User: The target is a DNA packaging protein.

Target sequence: MQLTAEELKLLKKHCKIDHNSEDDLLEIYYSWAFHEIASAVTDEPSKYIDWFKSHPLFARATYPLASYYFENRIAYLDRDLSLAPHMVLSTVHKLRGSFEQFLESENDEI

Starting binder sequence: SEFILRVLEELLRKAEEKYKNGKNPKEAFNEIRDLLKEFKEKYKDNPNLKFIFSTAYDVMDKFKDIEDPEKIKEIIEEIILFLKLKVKKAQ

Predicted complex (target, then binder):
């Protein structure tokens, strides 16, 4: 669940951050966003970490959600998906469909 | 369910106790990290609990060498908030 240096650079570009002074908070908020998105897709997210990290829709959901946490960090209130930007929710729906197709392909010997 | 909620509440109570009663922020941090490691191993066969605990533990392990007490407090408070939100969701 750790950000690579390239992933951190992309997250900071998404957040429009041009300094390094809050990199530790960004990594924390990425970790929370990772947890929320992966848990929203499956009840066994630990089993599929590599699949999540490799899927482009996963990044498209986690980066905006982490940015949302970063912009609202003083609230410490509800951080569930119901308060997240609508684009995150629509991306999670697409990611669930992609994950279901992935599971079917692993169970089939094609 | 009720089992997941009870485990999360026990961990949250212990983490808050260590934070409140710690000698200093760094000692509290190390005690909470060790507590998360213990729960991660103990409940490794429950996928939901395993993911919650590994997520929180990996954050604390990432920042285990930070010495600034104010940053250490900030990280501990984020961990406690994360656990509180998981308790709320399990209710």
């Amino acid at each position: 669940m750790q950000l690579t240096a390239e992933e951190l650079k992309l997250l900071k570009k998404h957040c429009k951050i041009d300094h390094n002074s809050e990199d530790d908070l960004l990594e924390i908020y990425y970790s929370w966003a990772f947890h929320e998105i992966a848990s929203a897709v499956t009840d066994e997210p630990s089993k599929y970490i590599d699949w999540f990290k490799s899927h482009p829709l996963f990044a498209r959901a986690t980066y905006p959600l982490a940015s949302y946490y970063f912009e609202n960090r003083i609230a410490y209130l509800d951080r569930d998906l119901s308060l997240a930007p609508h684009m995150v929710l629509s991306t999670v729906h697409k990611l669930r469909g992609s994950f279901e197709q992935f599971l079917e392909s692993e169970n089939d010997e094609i | 369910s009720e089992f997941i909620l009870r485990v999360l509440e026990e961990l949250l109570r212990k983490a808050e106790e260590k934070y409140k009663n710690g000698k200093n922020p760094k000692e509290a941090f190390n005690e909470i990290r060790d507590l998360l490691k213990e729960f991660k191993e103990k409940y490794k066969d429950n996928p939901n609990l395993k993911f919650i605990f590994s997520t929180a533990y990996d954050v604390m392990d990432k920042f285990k060498d930070i010495e600034d007490p104010e940053k250490i407090k900030e990280i501990i408070e984020e961990i406690i908030l994360f656990l509180k939100l998981k308790v709320k969701k399990a209710q």

Advisor: All structures here are generated by a model, and the effects on binding are predicted from them rather than measured.

User: How does a mutant with E74D, L81F and K88E compare with the starting binder?

Advisor: It ranks lower, so the start remains the best design so far. Binder Phe81 rests against target Tyr76, which leucine only grazed. However, shortening binder Glu74 loses its contact with target Leu25, and reversing the charge at 88 removes a salt bridge to target Asp78. Those losses may outweigh the gain, though no edit can be blamed individually.

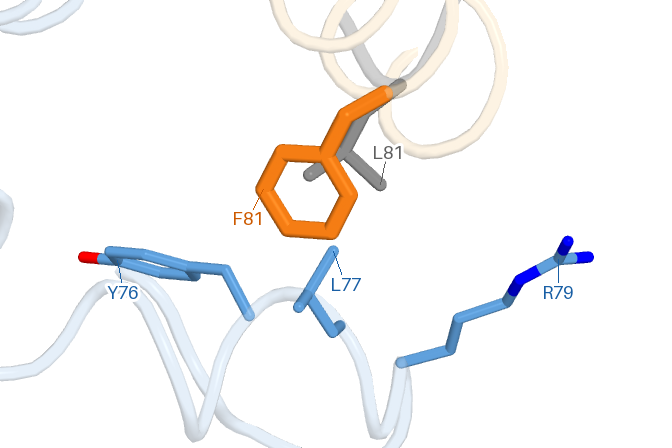
L81F beside target Tyr76, Leu77 and Arg79, with the old side chain gray, the new one orange and target residues blue. Here and below, any dashes link polar atoms that lie close in one sampled model; only those that persist from model to model count as bonds in the text.

User: What does E78I do?

Advisor: It makes a far poorer predicted binder. Binder Glu78 lies against target Ile28 and Tyr29, hydrogen-bonds to Tyr29 and Trp32, and pairs with Arg79. The mutant cannot be placed reliably on the target, plausibly because isoleucine can supply none of those polar interactions.

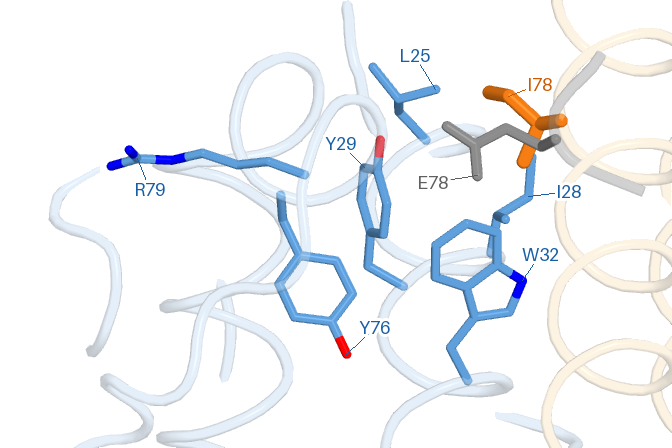
E78I among target Ile28, Tyr29, Trp32 and Arg79.

User: How about K20E, P47D and T55S together?

Advisor: This mutant ranks lower. Binder position 20 has no lasting target contact either way, while Asp47 gains contacts with target Glu44 and Ser46, including a hydrogen bond to the latter's backbone. Binder Ser55 hydrogen-bonds to target His35 but gives up threonine's packing against Met1, Trp32 and His35. The missing methyl group is a possible cause, although the edits are not separated.

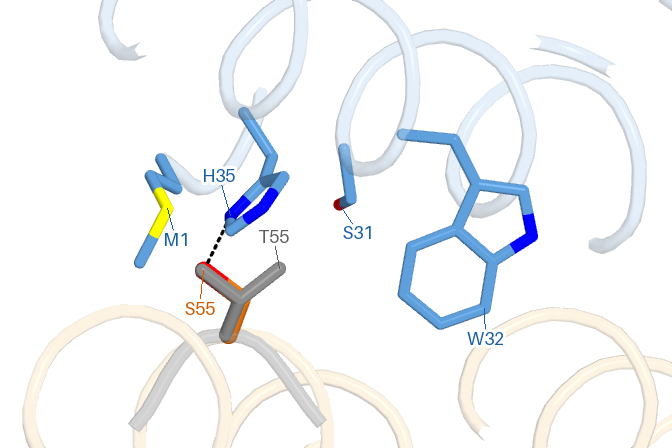
T55S with target Met1, Ser31, Trp32 and His35.

User: And P47K, I66E and E74D?

Advisor: The ranking is about the same, and the edits are not kept. Binder Lys47 forms a salt bridge with target Glu44. Asp74 no longer sits near the like charge of target Asp24 or touches Leu25, but binder Glu66 brings a new negative charge beside Asp24. Gains and losses may cancel.

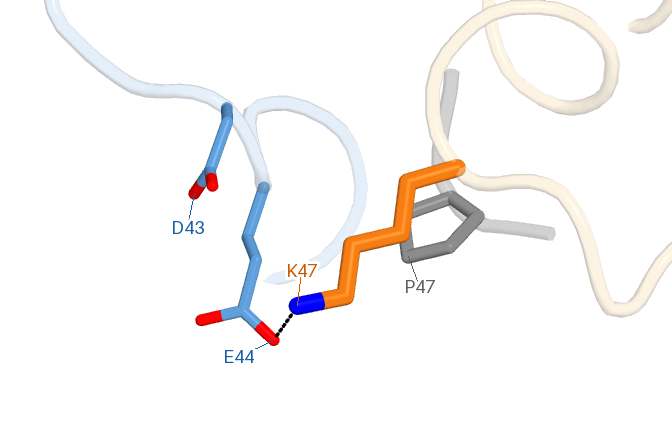
P47K next to target Asp43 and Glu44.

User: What happens with I79W?

Advisor: It ranks far lower. Binder Ile79 sits against target Trp32, and with tryptophan in its place no dependable bound arrangement emerges. The double ring is probably too large for that space.

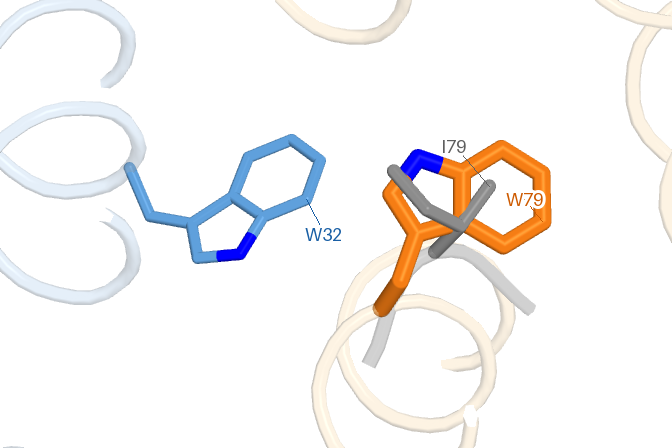
I79W facing target Trp32.

User: What about F51V?

Advisor: That is a poorer predicted binder. The ring of binder Phe51, on helix 3, touches target Met1, Phe34, His35, Ala38, Pro45, Ser46 and Ile49. Valine reaches only Pro45, which suggests that being hydrophobic is not enough without the size to cover this patch.

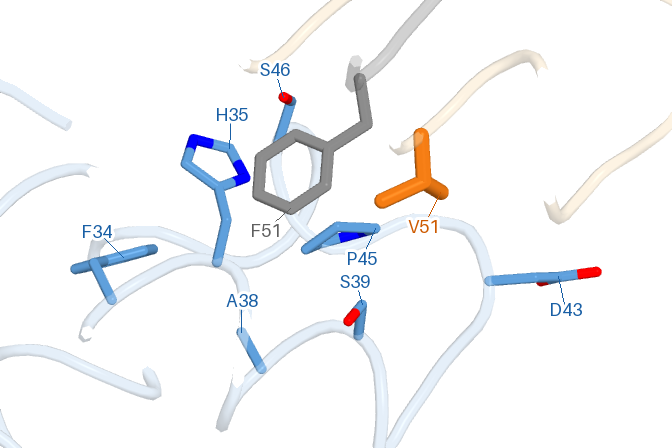
F51V among target Phe34, His35, Ala38 and Pro45.

User: How does K71D fare?

Advisor: It ranks lower. Binder Lys71, on helix 4, forms a salt bridge with target Asp24. Aspartate puts a negative charge there instead, presumably turning attraction into repulsion.

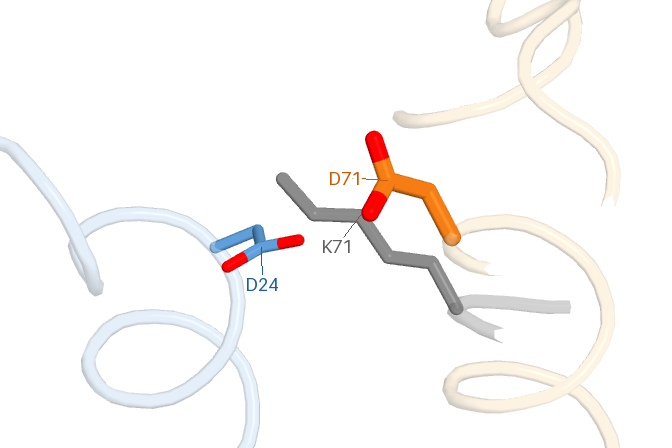
K71D opposite target Asp24.

User: And K50M?

Advisor: This mutant ranks higher and replaces the start as the best design so far. Binder Lys50 has no stable contact with the target, whereas methionine settles against target Ser46. An uncharged side chain seems to extend the packing next to binder Phe51.

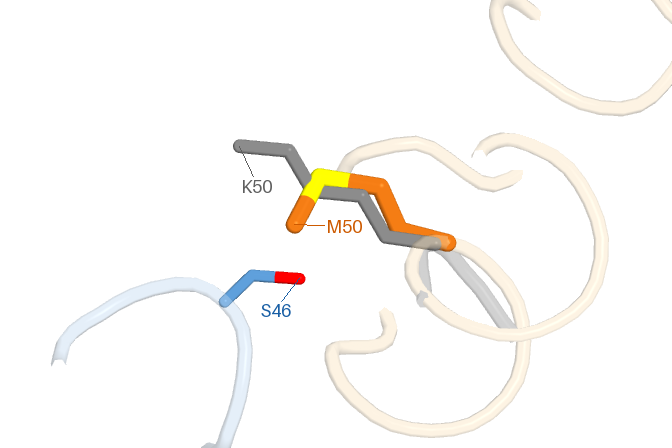
K50M near target Ser46.

User: What does F63L do on top of that?

Advisor: It gives a better predicted binder and is carried forward with K50M. Binder Leu63 keeps phenylalanine's contacts with target Asp24 and Ile28 and also touches Glu27. Elsewhere, binder Lys62 gains a hydrogen bond to the backbone of target Leu3, and binder Ile75 meets target Ile28. The smaller side chain may let the helices fit together more closely.

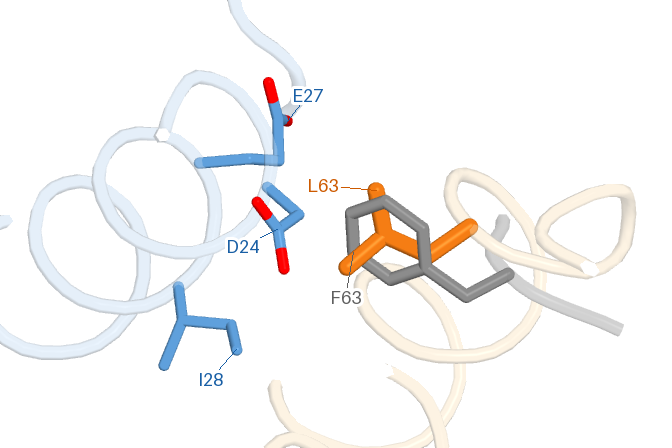
F63L against target Asp24, Glu27 and Ile28.

User: How about K40V?

Advisor: The ranking barely moves, so the edit is not adopted. Position 40 is on binder helix 2, where neither lysine nor valine holds a contact with the target.

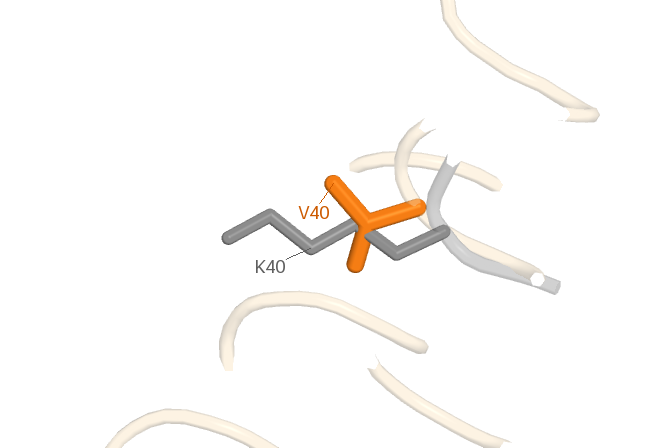
K40V, with no target residue close enough to draw.

User: What comes of F51S?

Advisor: It ranks far below the best design so far. Binder Ser51 hydrogen-bonds to target His35 and touches Pro45, but the rest of the ring's broad packing is gone. As with valine, lost bulk is the likely problem, and a hydrogen bond does not appear to make up for it.

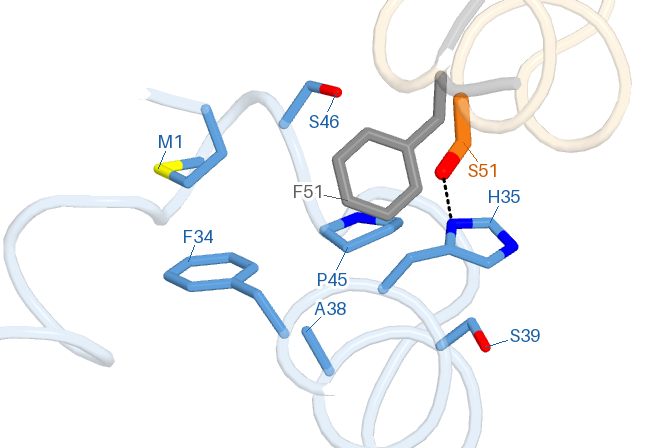
F51S with target Phe34, His35, Ala38 and Pro45.

User: And the combination of I79V, L85Y and K89N?

Advisor: It ranks about level, leaving the best design so far unchanged. Binder Val79 still contacts target Trp32, so this position seems to accept a slightly smaller side chain more readily than a much larger one. Binder Tyr85 keeps leucine's contact with target Leu77 but not Asp78. Neither residue at binder position 89 engages the target consistently in this comparison.

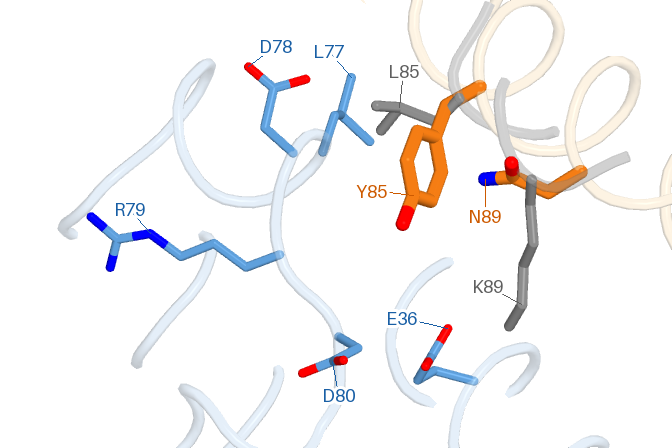
L85Y and K89N near target Glu36, Leu77, Asp78 and Asp80.

User: What about K71Y?

Advisor: The result is a far poorer predicted binder. In the best design so far, binder Lys71 both pairs with target Asp24 and hydrogen-bonds to the backbone of Ser21. Tyrosine lies against target Asp24 and Leu25 but makes neither interaction, and binder Val59 and Leu63 lose some packing too. This suggests that the site needs the positive charge.

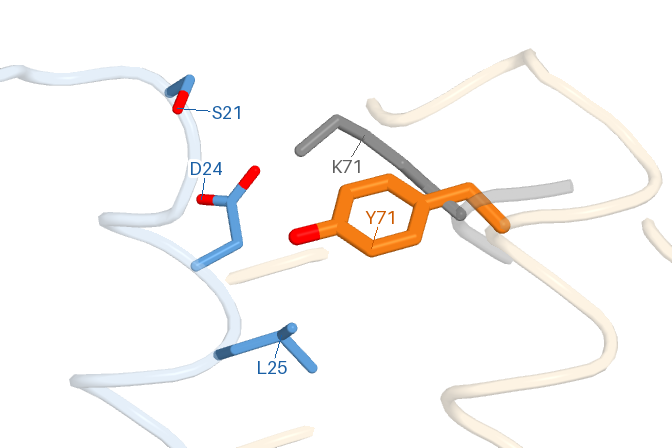
K71Y beside target Ser21, Asp24 and Leu25.

User: How does F82Y compare?

Advisor: It ranks far lower. Binder Phe82 rests on target Trp32 and His35, while tyrosine retains only Trp32. The added hydroxyl may be hard to accommodate and shift the ring. Gains elsewhere, including a salt bridge from binder Lys89 to target Glu36, do not compensate.

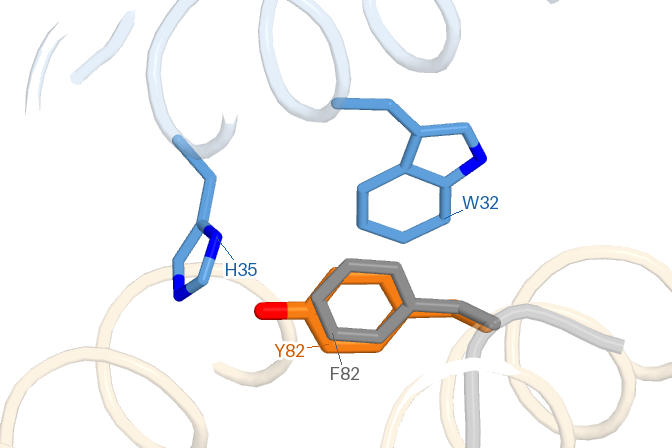
F82Y against target Trp32 and His35.

User: And T55Y?

Advisor: This is a far poorer predicted binder. Binder Thr55 nestles among target Met1, Ser31, Trp32 and His35, and the tyrosine mutant has no trustworthy placement. A large ring probably cannot fit so enclosed a position.

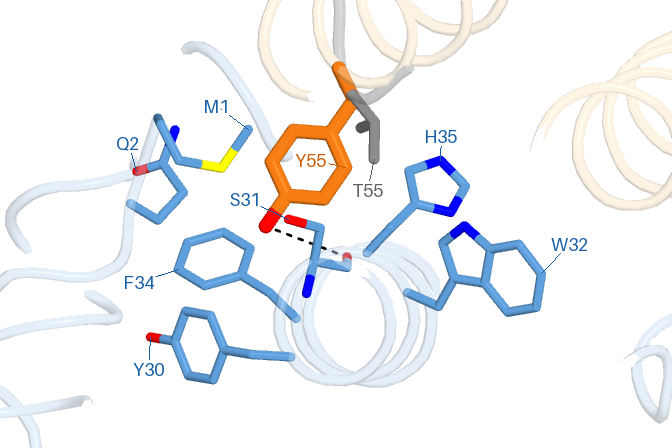
T55Y among target Met1, Ser31, Trp32 and His35.

User: What do K40V, N48K and M50F do together?

Advisor: The mutant ranks higher and becomes the best design so far, with all three edits kept. Binder Phe50 touches target Ser46 as methionine did, and binder positions 40 and 48 make no persistent contact before or after. Binder Pro47 now meets target Glu44, and binder Glu78 gains a hydrogen bond to target Trp32. K40V alone changed little, which hints at the other edits, but the contacts do not settle the cause.

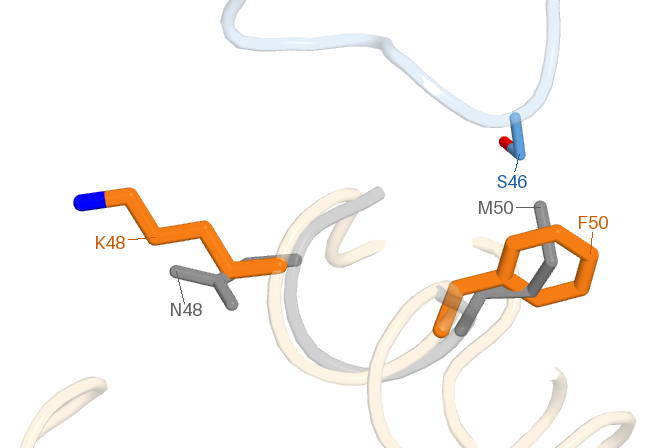
M50F and N48K near target Ser46.

User: What happens with F82N?

Advisor: It ranks far lower. With asparagine replacing the binder ring that covers target Trp32 and His35, the complex cannot be modelled with confidence. Taken with F82Y, this suggests a need for a large, fully nonpolar side chain.

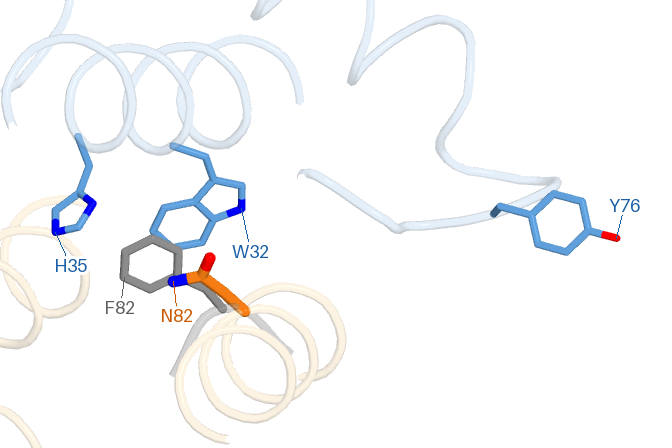
F82N with target Trp32, His35 and Tyr76.

User: How about K71E?

Advisor: It is a poorer predicted binder. Binder Glu71 loses lysine's salt bridge to target Asp24 and its hydrogen bond to Ser21, and sets a like charge beside Asp24. Aspartate, tyrosine and glutamate all fall short here, consistent with a preference for positive charge.

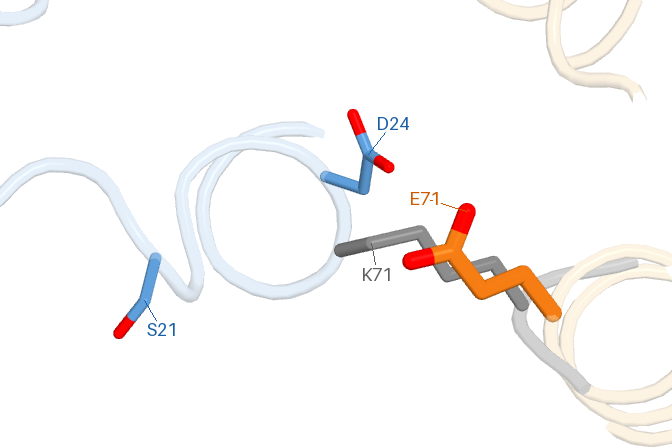
K71E beside target Ser21 and Asp24.

User: And I52V, A56Y and L81M?

Advisor: That mutant ranks far lower. Binder Val52 still touches target His35, and binder position 81 shifts from target Leu77 to Tyr76. Binder Tyr56 presses on target Trp32, which alanine only brushed, while binder Val59 loses its packing and Glu78 its hydrogen bond with that same tryptophan. Crowding by tyrosine is a reasonable guess, but no mutant isolates it.

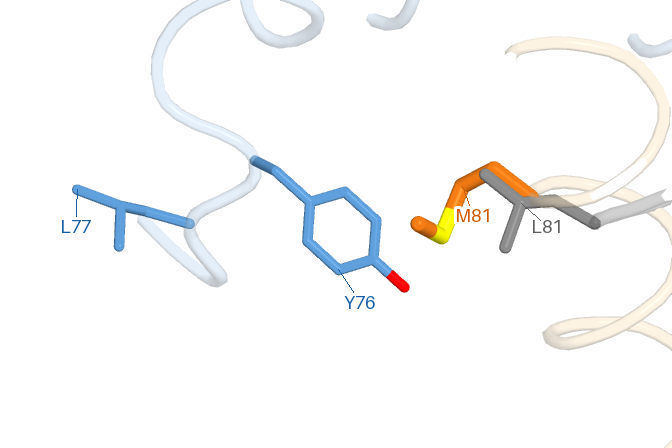
L81M next to target Tyr76 and Leu77.

User: Which design is best overall?

Advisor: The one carrying K40V, N48K, K50F and F63L relative to the start. It ranks far higher than the starting binder, and its interface is predicted with confidence.

Final sequence: SEFILRVLEELLRKAEEKYKNGKNPKEAFNEIRDLLKEFVEKYKDNPKLFFIFSTAYDVMDKLKDIEDPEKIKEIIEEIILFLKLKVKKAQ

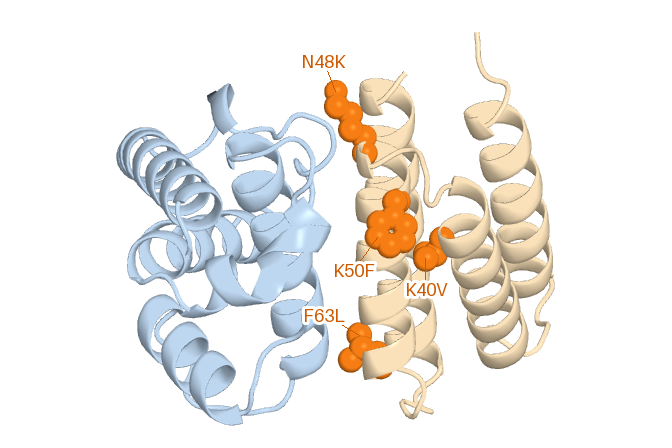
The whole final complex, with the target pale blue, the binder pale orange and side chains that differ from the start as orange spheres.

User: What does this target want from a binder?

Advisor: The predictions favor close, mostly nonpolar packing from binder helices 3 and 4 around target Trp32 and His35. On the binder, that means phenylalanine at 51 to span the patch from target Phe34 to Ile49, phenylalanine at 82, a compact threonine at 55 and a modest branched side chain at 79. Leucine is preferred to phenylalanine at 63, and a nonpolar residue at 50 adds contact with target Ser46.

They also favor specific polar partners: binder Lys71 for target Asp24 and the Ser21 backbone, and binder Glu78 for target Tyr29 and Trp32. Binder Lys86 pairs with target Glu36 as well, although no edit tests it.

The binder changes that the predictions disfavor are shrinking Phe51, making position 82 more polar, putting large rings at 55 or 79 and possibly 56, making Glu78 hydrophobic, and removing the positive charge at 71.